# Design review: a minibinder against an Actinomycetota heme-binding protein

Target, a heme-binding protein from Actinomycetota or one domain of it: MENVVRVQHHVTYEAAAESLAAGIAKARELGVRAGIVVVDSFGEIVAAAKLDGANPKAWRGGLGKALFASGLGVPTEDFIEKRLKSDDVLYRALSSNPDTFIVPGGFPLRYDGKPVGGVGVSGGHYTDDSKVAKAVADRYAELVAEAGGG

Starting binder, 91 residues: MSFKEFLKKVSETGDSYLNNNPELFHKIRDAVLSEAPDIEVLNMVLMKGKDGNGPDVLVLARDADGRKRFRFFRLYDEDGELKIKEIDLFQ

Computed backbone of the complex, before any changes:
């Protein structure tokens, strides 16, 4: 007999919020006024913050990068490096698509080697946005390891 | 569709989303669904292949458990016929 239910792993609000706090701390360290958005891999926001002074559109940038990274399963920077540097036509096509956000600053969140969500950061220079997003993802990875998972 | 005919139509469209060529869009989408039959195709965009291969297709999919995933496919020539296979980002 197969199981009567199946288990799906979801990013919890508590883990998302703690990971987000690490990103906020990193943004303040760097002097970046950012929007930081954590999503699950079903396309829903789990936690988000817009730091005071961030561009009002930082929400949209953060959300777009989070969804893109979650769907890619790799940092948005890696997709850019691997496929977009040599494909100007693709770059232009994706720049106009609301489902793709081809800018560094997005990282997947992983549990048991699989993407279960993503984080996106917008509002600073894209290299700083990437560092903030990485801090969120690194904190999430620490929480997974502390819970005996990974 | 022959691979030569496919490449000619791609060069003529000028639109990576194939909005101006719905027949070609449906042909590629059907090929994707034949290779990955349990996904829902939400969007797709043509992209350059790598190392003389391709072209490739980036697909925004909803998988069987409801998660949104980007999937990558490569279009290739097999005896003059257009074929497709799933690849990863690094291939």
């Amino acid at each position: 007999m197969e199981n009567v239910v199946r288990v799906q792993h979801h990013v919890t609000y508590e883990a998302a919020a703690e990971s987000l706090a690490a990103g906020i701390a990193k943004a303040r360290e760097l002097g970046v006024r950012a929007g930081i958005v954590v999503v699950d891999s079903f396309g829903e926001i789990v936690a988000a913050a817009k730091l005071d002074g961030a561009n009002p559109k930082a929400w949209r940038g953060g959300l777009g990068k989070a969804l893109f990274a979650s769907g890619l399963g790799v940092p948005t920077e890696d997709f850019i490096e691997k496929r977009l540097k040599s494909d100007d036509v693709l770059y232009r096509a994706l720049s106009s698509n609301p489902d793709t956000f081809i800018v560094p600053g997005g990282f997947p969140l992983r549990y048991d080697g699989k993407p279960v969500g993503g984080v996106g950061v917008s509002g600073g220079h894209y290299t700083d946005d990437s560092k903030v997003a990485k801090a969120v993802a690194d904190r999430y990875a620490e929480l997974v390891a502390e819970a005996g998972g990974g | 569709m022959s691979f030569k005919e496919f490449l000619k139509k791609v060069s003529e469209t000028g639109d990576s989303y194939l909005n101006n060529n719905p027949e070609l869009f449906h042909k590629i989408r059907d090929a994707v669904l034949s290779e990955a039959p349990d996904i829902e195709v939400l969007n797709m965009v043509l992209m350059k292949g790598k190392d003389g291969n391709g072209p490739d297709v980036l697909v925004l999919a909803r998988d069987a458990d409801g998660r949104k995933r980007f999937r990558f496919f490569r279009l290739y020539d097999e005896d003059g016929e257009l074929k497709i296979k799933e690849i990863d980002l690094f291939q």

The site centers on target helices that present a hydrophobic surface (F68, L72, F79, L90, A93, L94), bordered by polar residues such as R83, D87 and N97. Target loops carrying Q8, H9, S41 and F42 extend it. The starting binder meets the site with three strands and several loops, and its third strand forms backbone hydrogen bonds with target S41 and G71.

All structures and binding outcomes here are predicted, not measured. Each round makes substitutions in the template, the best design so far, and is compared with it.

## The helical face and its borders

Round 1 tries S16->D/Y17->F and ranks about level with the template, which stays. Removing the hydroxyl from binder loop residue Y17 removes its hydrogen bonds to target N97 and the A93 backbone, and neither new residue keeps a steady contact. This loop seems to contribute little in the starting design.

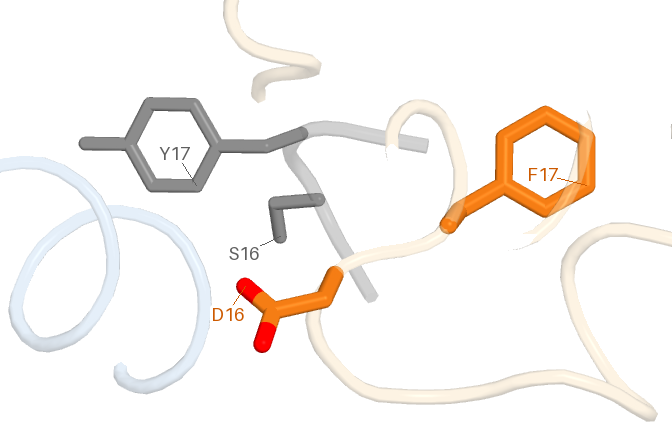
S16->D/Y17->F, with the old binder laid onto the new pose, old side chains gray and new ones orange; target residues are blue in close-ups, but none is near enough to draw here. Each close-up shows one of several predicted models, with close polar atoms joined by dashes; only those that persist from model to model count as bonds in the text.

Round 2, V45->F/L58->M, scores above the template and replaces it. On the first strand, F45 keeps valine's contacts with target L90 and L94 and adds A93 and N97. On the second, flexible M58 reaches target F68 and F79 as well as L94. Fuller coverage of the hydrophobic surface probably explains the gain, though neither substitution is tested alone.

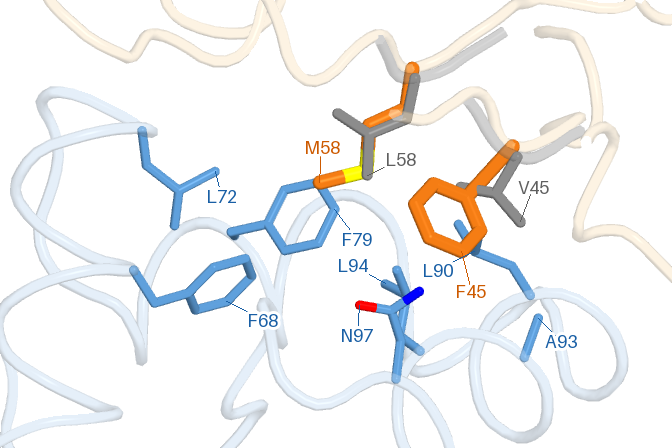
V45->F/L58->M among target F68, F79, L90, A93, L94 and N97.

Round 3 makes F45->V/K68->R/R74->W and ranks far lower. Back to valine, position 45 touches only target L94. On the third strand, R68 adds contact with target L67, while W74 removes a positive charge near target R83 but finds no lasting partner. The lost aromatic packing is a plausible cause.

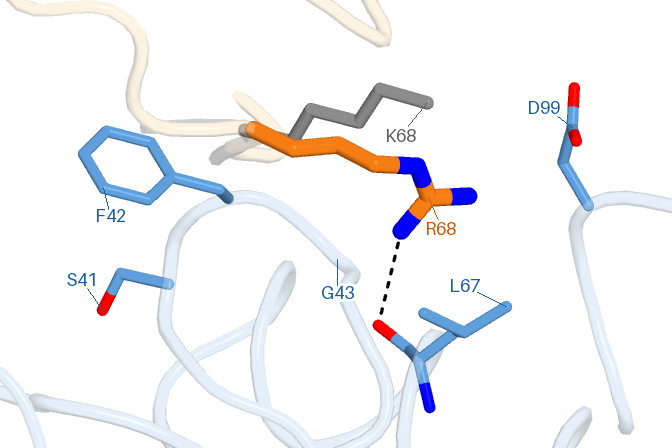
K68->R with target S41, F42, G43, L67 and D99.

In round 4, F45->Y/R67->K/F90->H is far inferior by the score. Y45 preserves most of the packing and hydrogen-bonds to target N97, so the damage may lie elsewhere. Third-strand K67 trades arginine's hydrogen bonds to target H9 and S41 for a salt bridge with E44, and the binder's backbone bond to target S41 disappears. In the binder's tail, H90 leaves target V74, F79 and K82 for R110.

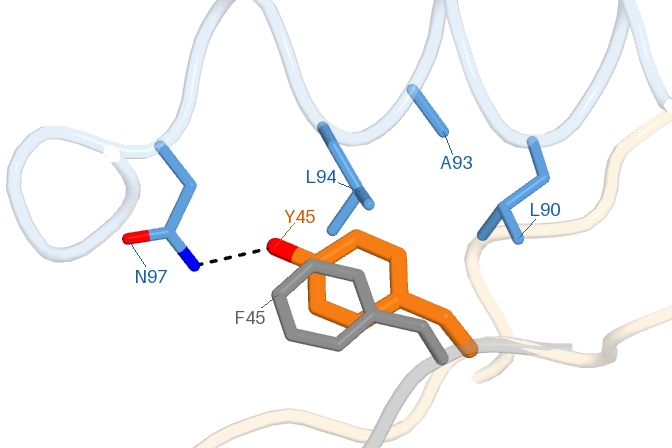
F45->Y beside target L90, A93, L94 and N97.

Round 5, S16->G/M47->G/K68->R, is predicted to be helpful and becomes the template. The glycines give up packing, G16 against target V89 and L90, and first-strand G47 against target R83 and L90. R68 keeps the backbone bond to target S41. Nearby, binder K48 gains a salt bridge with target D88. Trimming position 47 may let the adjoining loop settle differently, but the contacts single out no cause.

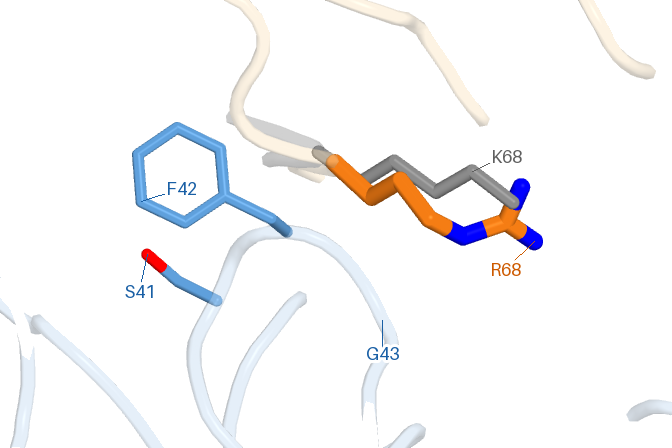
K68->R next to target S41, F42 and G43.

## The third strand

Round 6 introduces R67->Y/R69->Q/F70->L and scores far below the template. Y67 still hydrogen-bonds to target H9 but leaves S41 and F42. Q69 loses the bond to the target P115 backbone, and L70 retains only target L72 among phenylalanine's partners. The backbone bonds to target S41 and G71 both vanish, suggesting that these side chains help seat the strand.

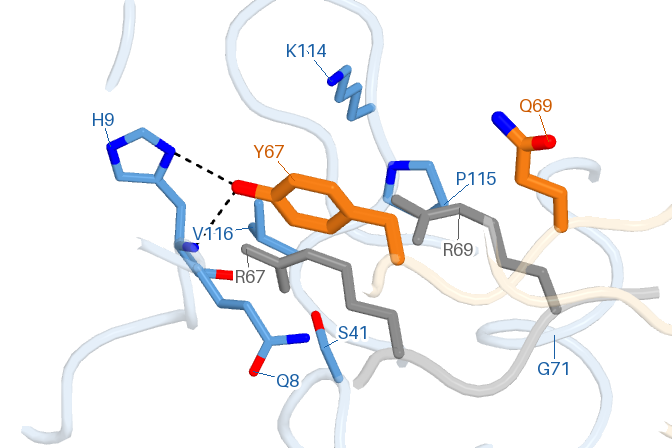
R67->Y/R69->Q with target Q8, H9, S41, G71, K114 and P115.

Round 7, L46->F/R67->T/F70->L, ranks lower. First-strand position 46 only grazes the target with either side chain. L70 keeps phenylalanine's partners, including the backbone bond to target G71. T67 touches target S41 but lacks arginine's hydrogen bonds to H9 and S41, so its short reach is a likely cost.

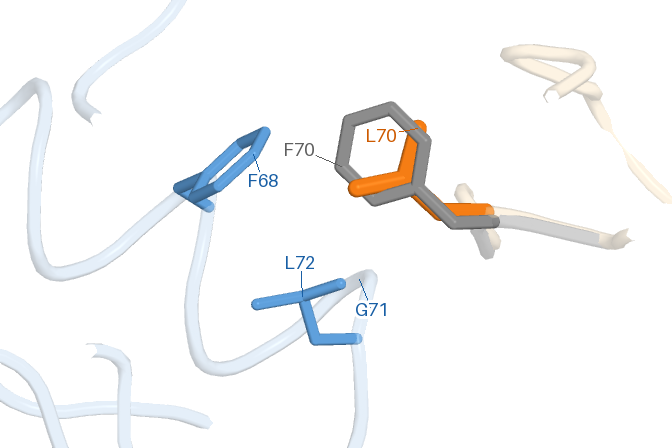
F70->L against target F68, G71 and L72.

Round 8 combines R67->K/R68->K/F70->L and is predicted to be very harmful. In the template these positions hold target H9, S41 and F42 and the patch around G71. The variant cannot be placed reliably, so its contacts are unknown. Preserving charge and hydrophobicity appears insufficient along this strand.

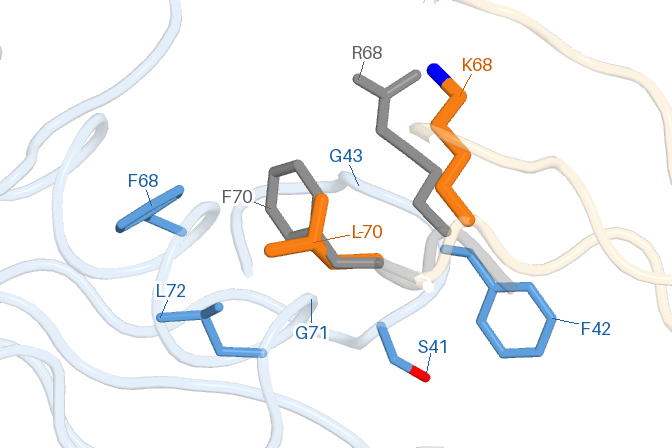
R68->K/F70->L, laid onto the earlier design's pose, near target S41, F42, F68, G71 and L72.

With K48->P/R68->K/F70->L, round 9 ranks far lower. Again no dependable pose emerges. Proline in the loop at 48 cannot make lysine's salt bridge to target D88, and it restricts a backbone that was bonded to target D87. That may compound any cost from the third strand.

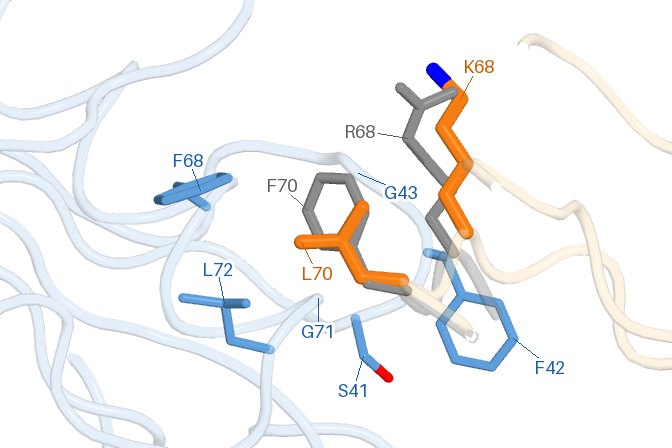
R68->K/F70->L in the round 9 variant, laid onto the earlier design's pose, with target S41, F42, F68, G71 and L72.

## The rim around target N97

Round 10, N20->K/N43->E/R68->K, is predicted to be harmless but no improvement, and the template stays. Loop position 20 remains free of steady contacts, and first-strand position 43 still only brushes target N97. K68 keeps the bond to target S41, as expected of an interaction made through the backbone.

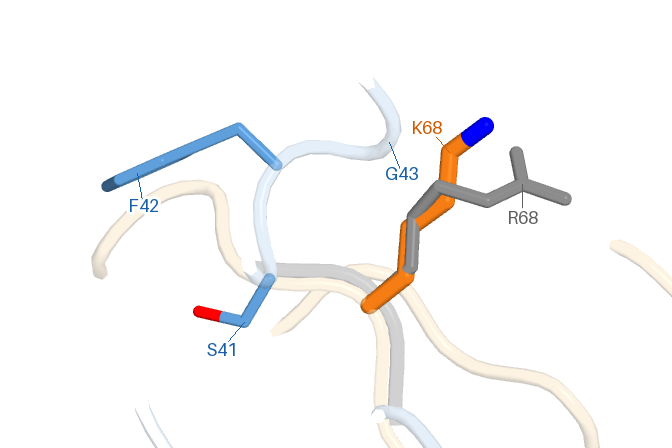
R68->K beside target S41, F42 and G43.

Round 11, N20->K/N43->E/M44->L, is superior by the score and becomes the template. K20 now hydrogen-bonds to target S96 and E43 to target N97, and binder D15 and Y17 join them with bonds to S96 and N97 respectively. Position 44 has no steady target contact before or after. The polar network plausibly brings the gain, but K20 and E43 do not form it in round 10, so it seems to depend on L44, on retaining R68, or on both.

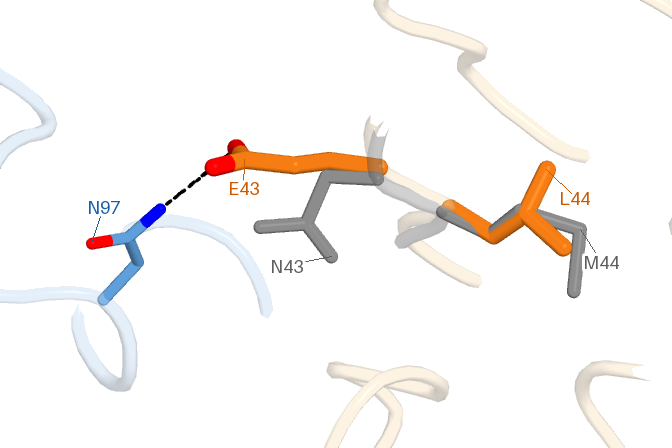
N43->E/M44->L with target N97.

## The hydrophobic center and surrounding loops

Round 12 tries M58->S/D65->N/L89->Q and scores far below the template. M58 had covered target F68, F79, L90 and L94, tail residue L89 had rested on target V74 and F79, and the backbone of loop residue D65 had bonded to target Q8. The new pose is too uncertain to read, but two polar replacements probably suit the hydrophobic surface poorly.

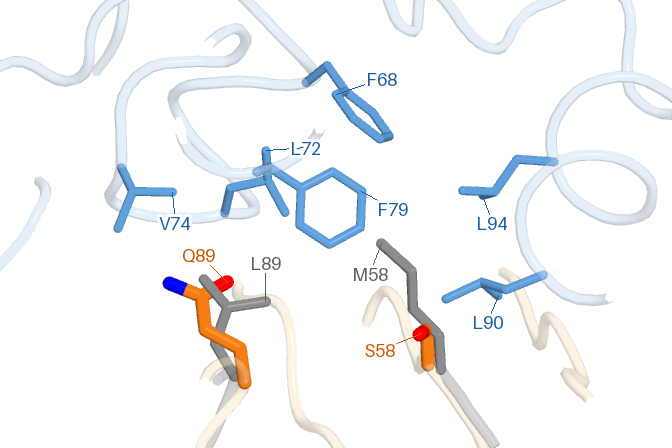
M58->S/L89->Q, laid onto the earlier design's pose, among target F68, V74, F79, L90 and L94.

In round 13, G47->M/F70->L is far inferior by the score. M47 gains packing against target F79, R83 and L90, while L70 loses target L72. The binder shifts, and its D15 and Y17 lose their bonds to target S96 and N97. Extra local contact may thus come at the rim's expense, though either substitution could drive the shift.

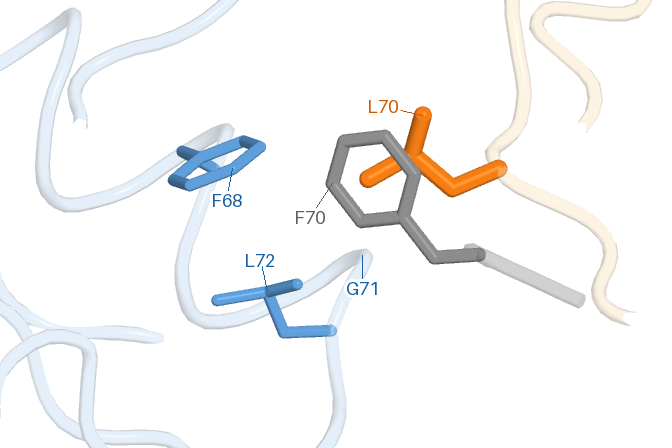
F70->L with target F68, G71 and L72.

Round 14, D15->L/F72->Y, is predicted to be strongly harmful. L15 exchanges a hydrogen bond to target S96 for packing on A93, and neighboring binder Y17 lets go of the rim. On the third strand, Y72 only skims target F79, where phenylalanine had packed. Both a disrupted rim and a hydroxyl at a nonpolar surface could contribute.

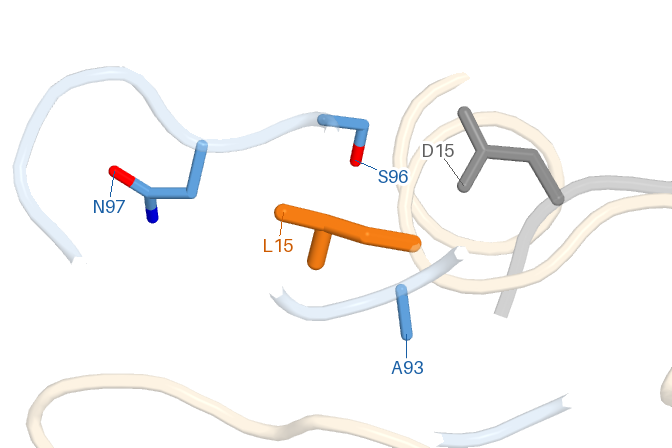
D15->L near target A93, S96 and N97, with the old binder laid onto the new pose.

Round 15 makes K50->T/R68->Y and ranks far lower. Loop residue T50 touches target R83, where lysine had little contact, and Y68 keeps the bond to target S41 while adding G43. These local contacts do not explain the drop. Farther away, binder Y17 again loses target S96 and N97, which may matter more.

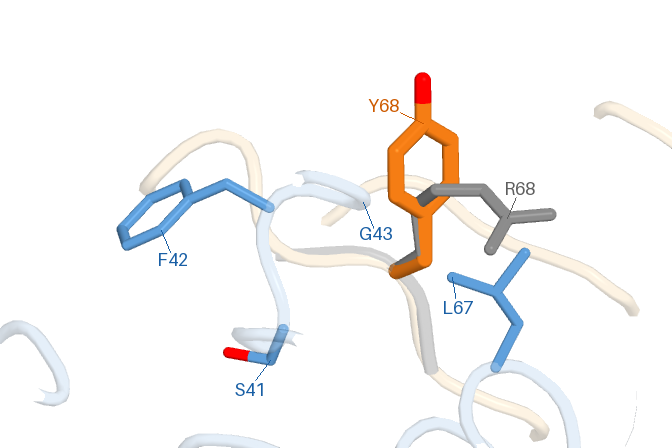
R68->Y beside target S41, F42, G43 and L67.

Round 16, Y17->D/G47->M/M58->A, scores far below the template. D17 gives up tyrosine's hold on target N97, and binder D15 and K20 lose their bonds to target S96. A58 barely reaches target L90, and M47, although it packs there, does not replace the coverage of target F68, F79 and L94. Center and rim appear to suffer together.

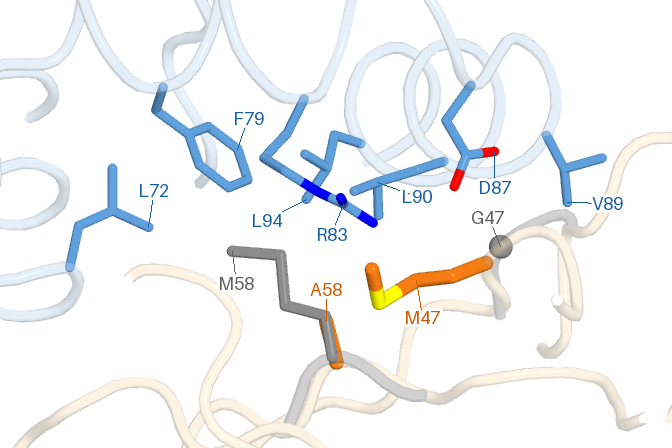
G47->M/M58->A among target L72, F79, R83, L90 and L94.

With F45->G/R67->M/R68->K, round 17 is far inferior by the score. G45 has no side chain to cover target A93, L94 and N97. M67 lies against target S41 and F42 but cannot supply arginine's hydrogen bonds, and K68 loses the backbone bond to target S41. Since K68 is tolerated in round 10, the other two substitutions are the likelier causes.

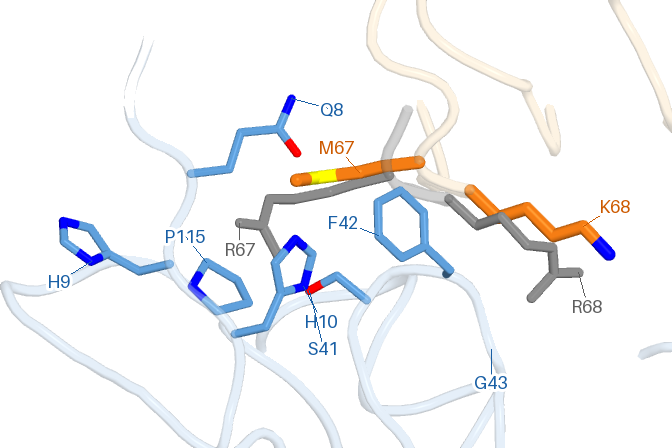
R67->M/R68->K with target Q8, H9, S41, F42 and G43.

Round 18, K48->I/R69->K/F90->I, ranks lower. I48 keeps the backbone bond to target D87 but forfeits the D88 salt bridge. K69 loses the bond to target P115, and I90 retains target V74 and K82 but not R83. Several modest losses may add up here.

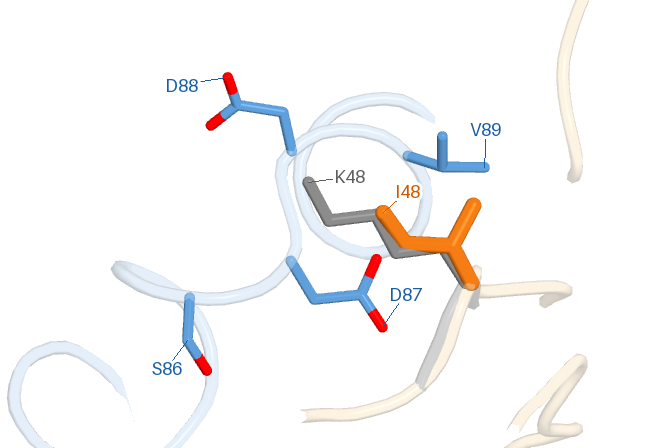
K48->I next to target S86, D87, D88 and V89.

## The interface as a whole

The best design comes from round 11 and ranks far higher than the start. It carries S16->G/N20->K/N43->E/M44->L/V45->F/M47->G/L58->M/K68->R.

Its sequence is: MSFKEFLKKVSETGDGYLNKNPELFHKIRDAVLSEAPDIEVLELFLGKGKDGNGPDVMVLARDADGRRRFRFFRLYDEDGELKIKEIDLFQ

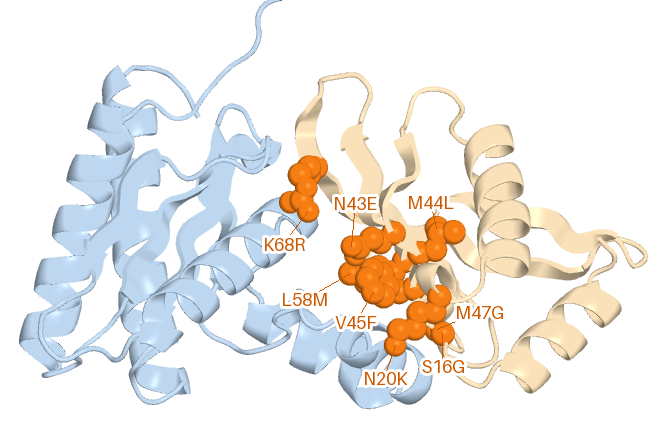
The final complex, with the target pale blue, the binder pale orange and side chains that differ from the start as orange spheres.

Every round changes several residues, so preferences at single positions are inferences. The predictions favor large hydrophobic side chains against the target's helical face: binder F45 and M58, supported by F70, F72, L89 and F90. They also favor a third strand bonded through its backbone to target S41 and G71, with long hydrogen-bond donors, R67 and R69, reaching target H9, S41 and P115. Binder position 68 appears to accept arginine or lysine.

At the edges, the predictions favor binder D15, Y17, K20 and E43 as polar partners for target S96 and N97, in the company of L44 and R68. They also favor glycine at binder position 47, followed by a lysine that pairs with target D88.

They argue against small or polar residues at binder position 58, shrinking F45, restoring M47, and accepting new local contacts at the cost of the rim's hydrogen bonds. Even conservative substitutions deserve caution on the third strand, where every variant that replaces R67 or R69, or puts leucine at 70, ranks below its template.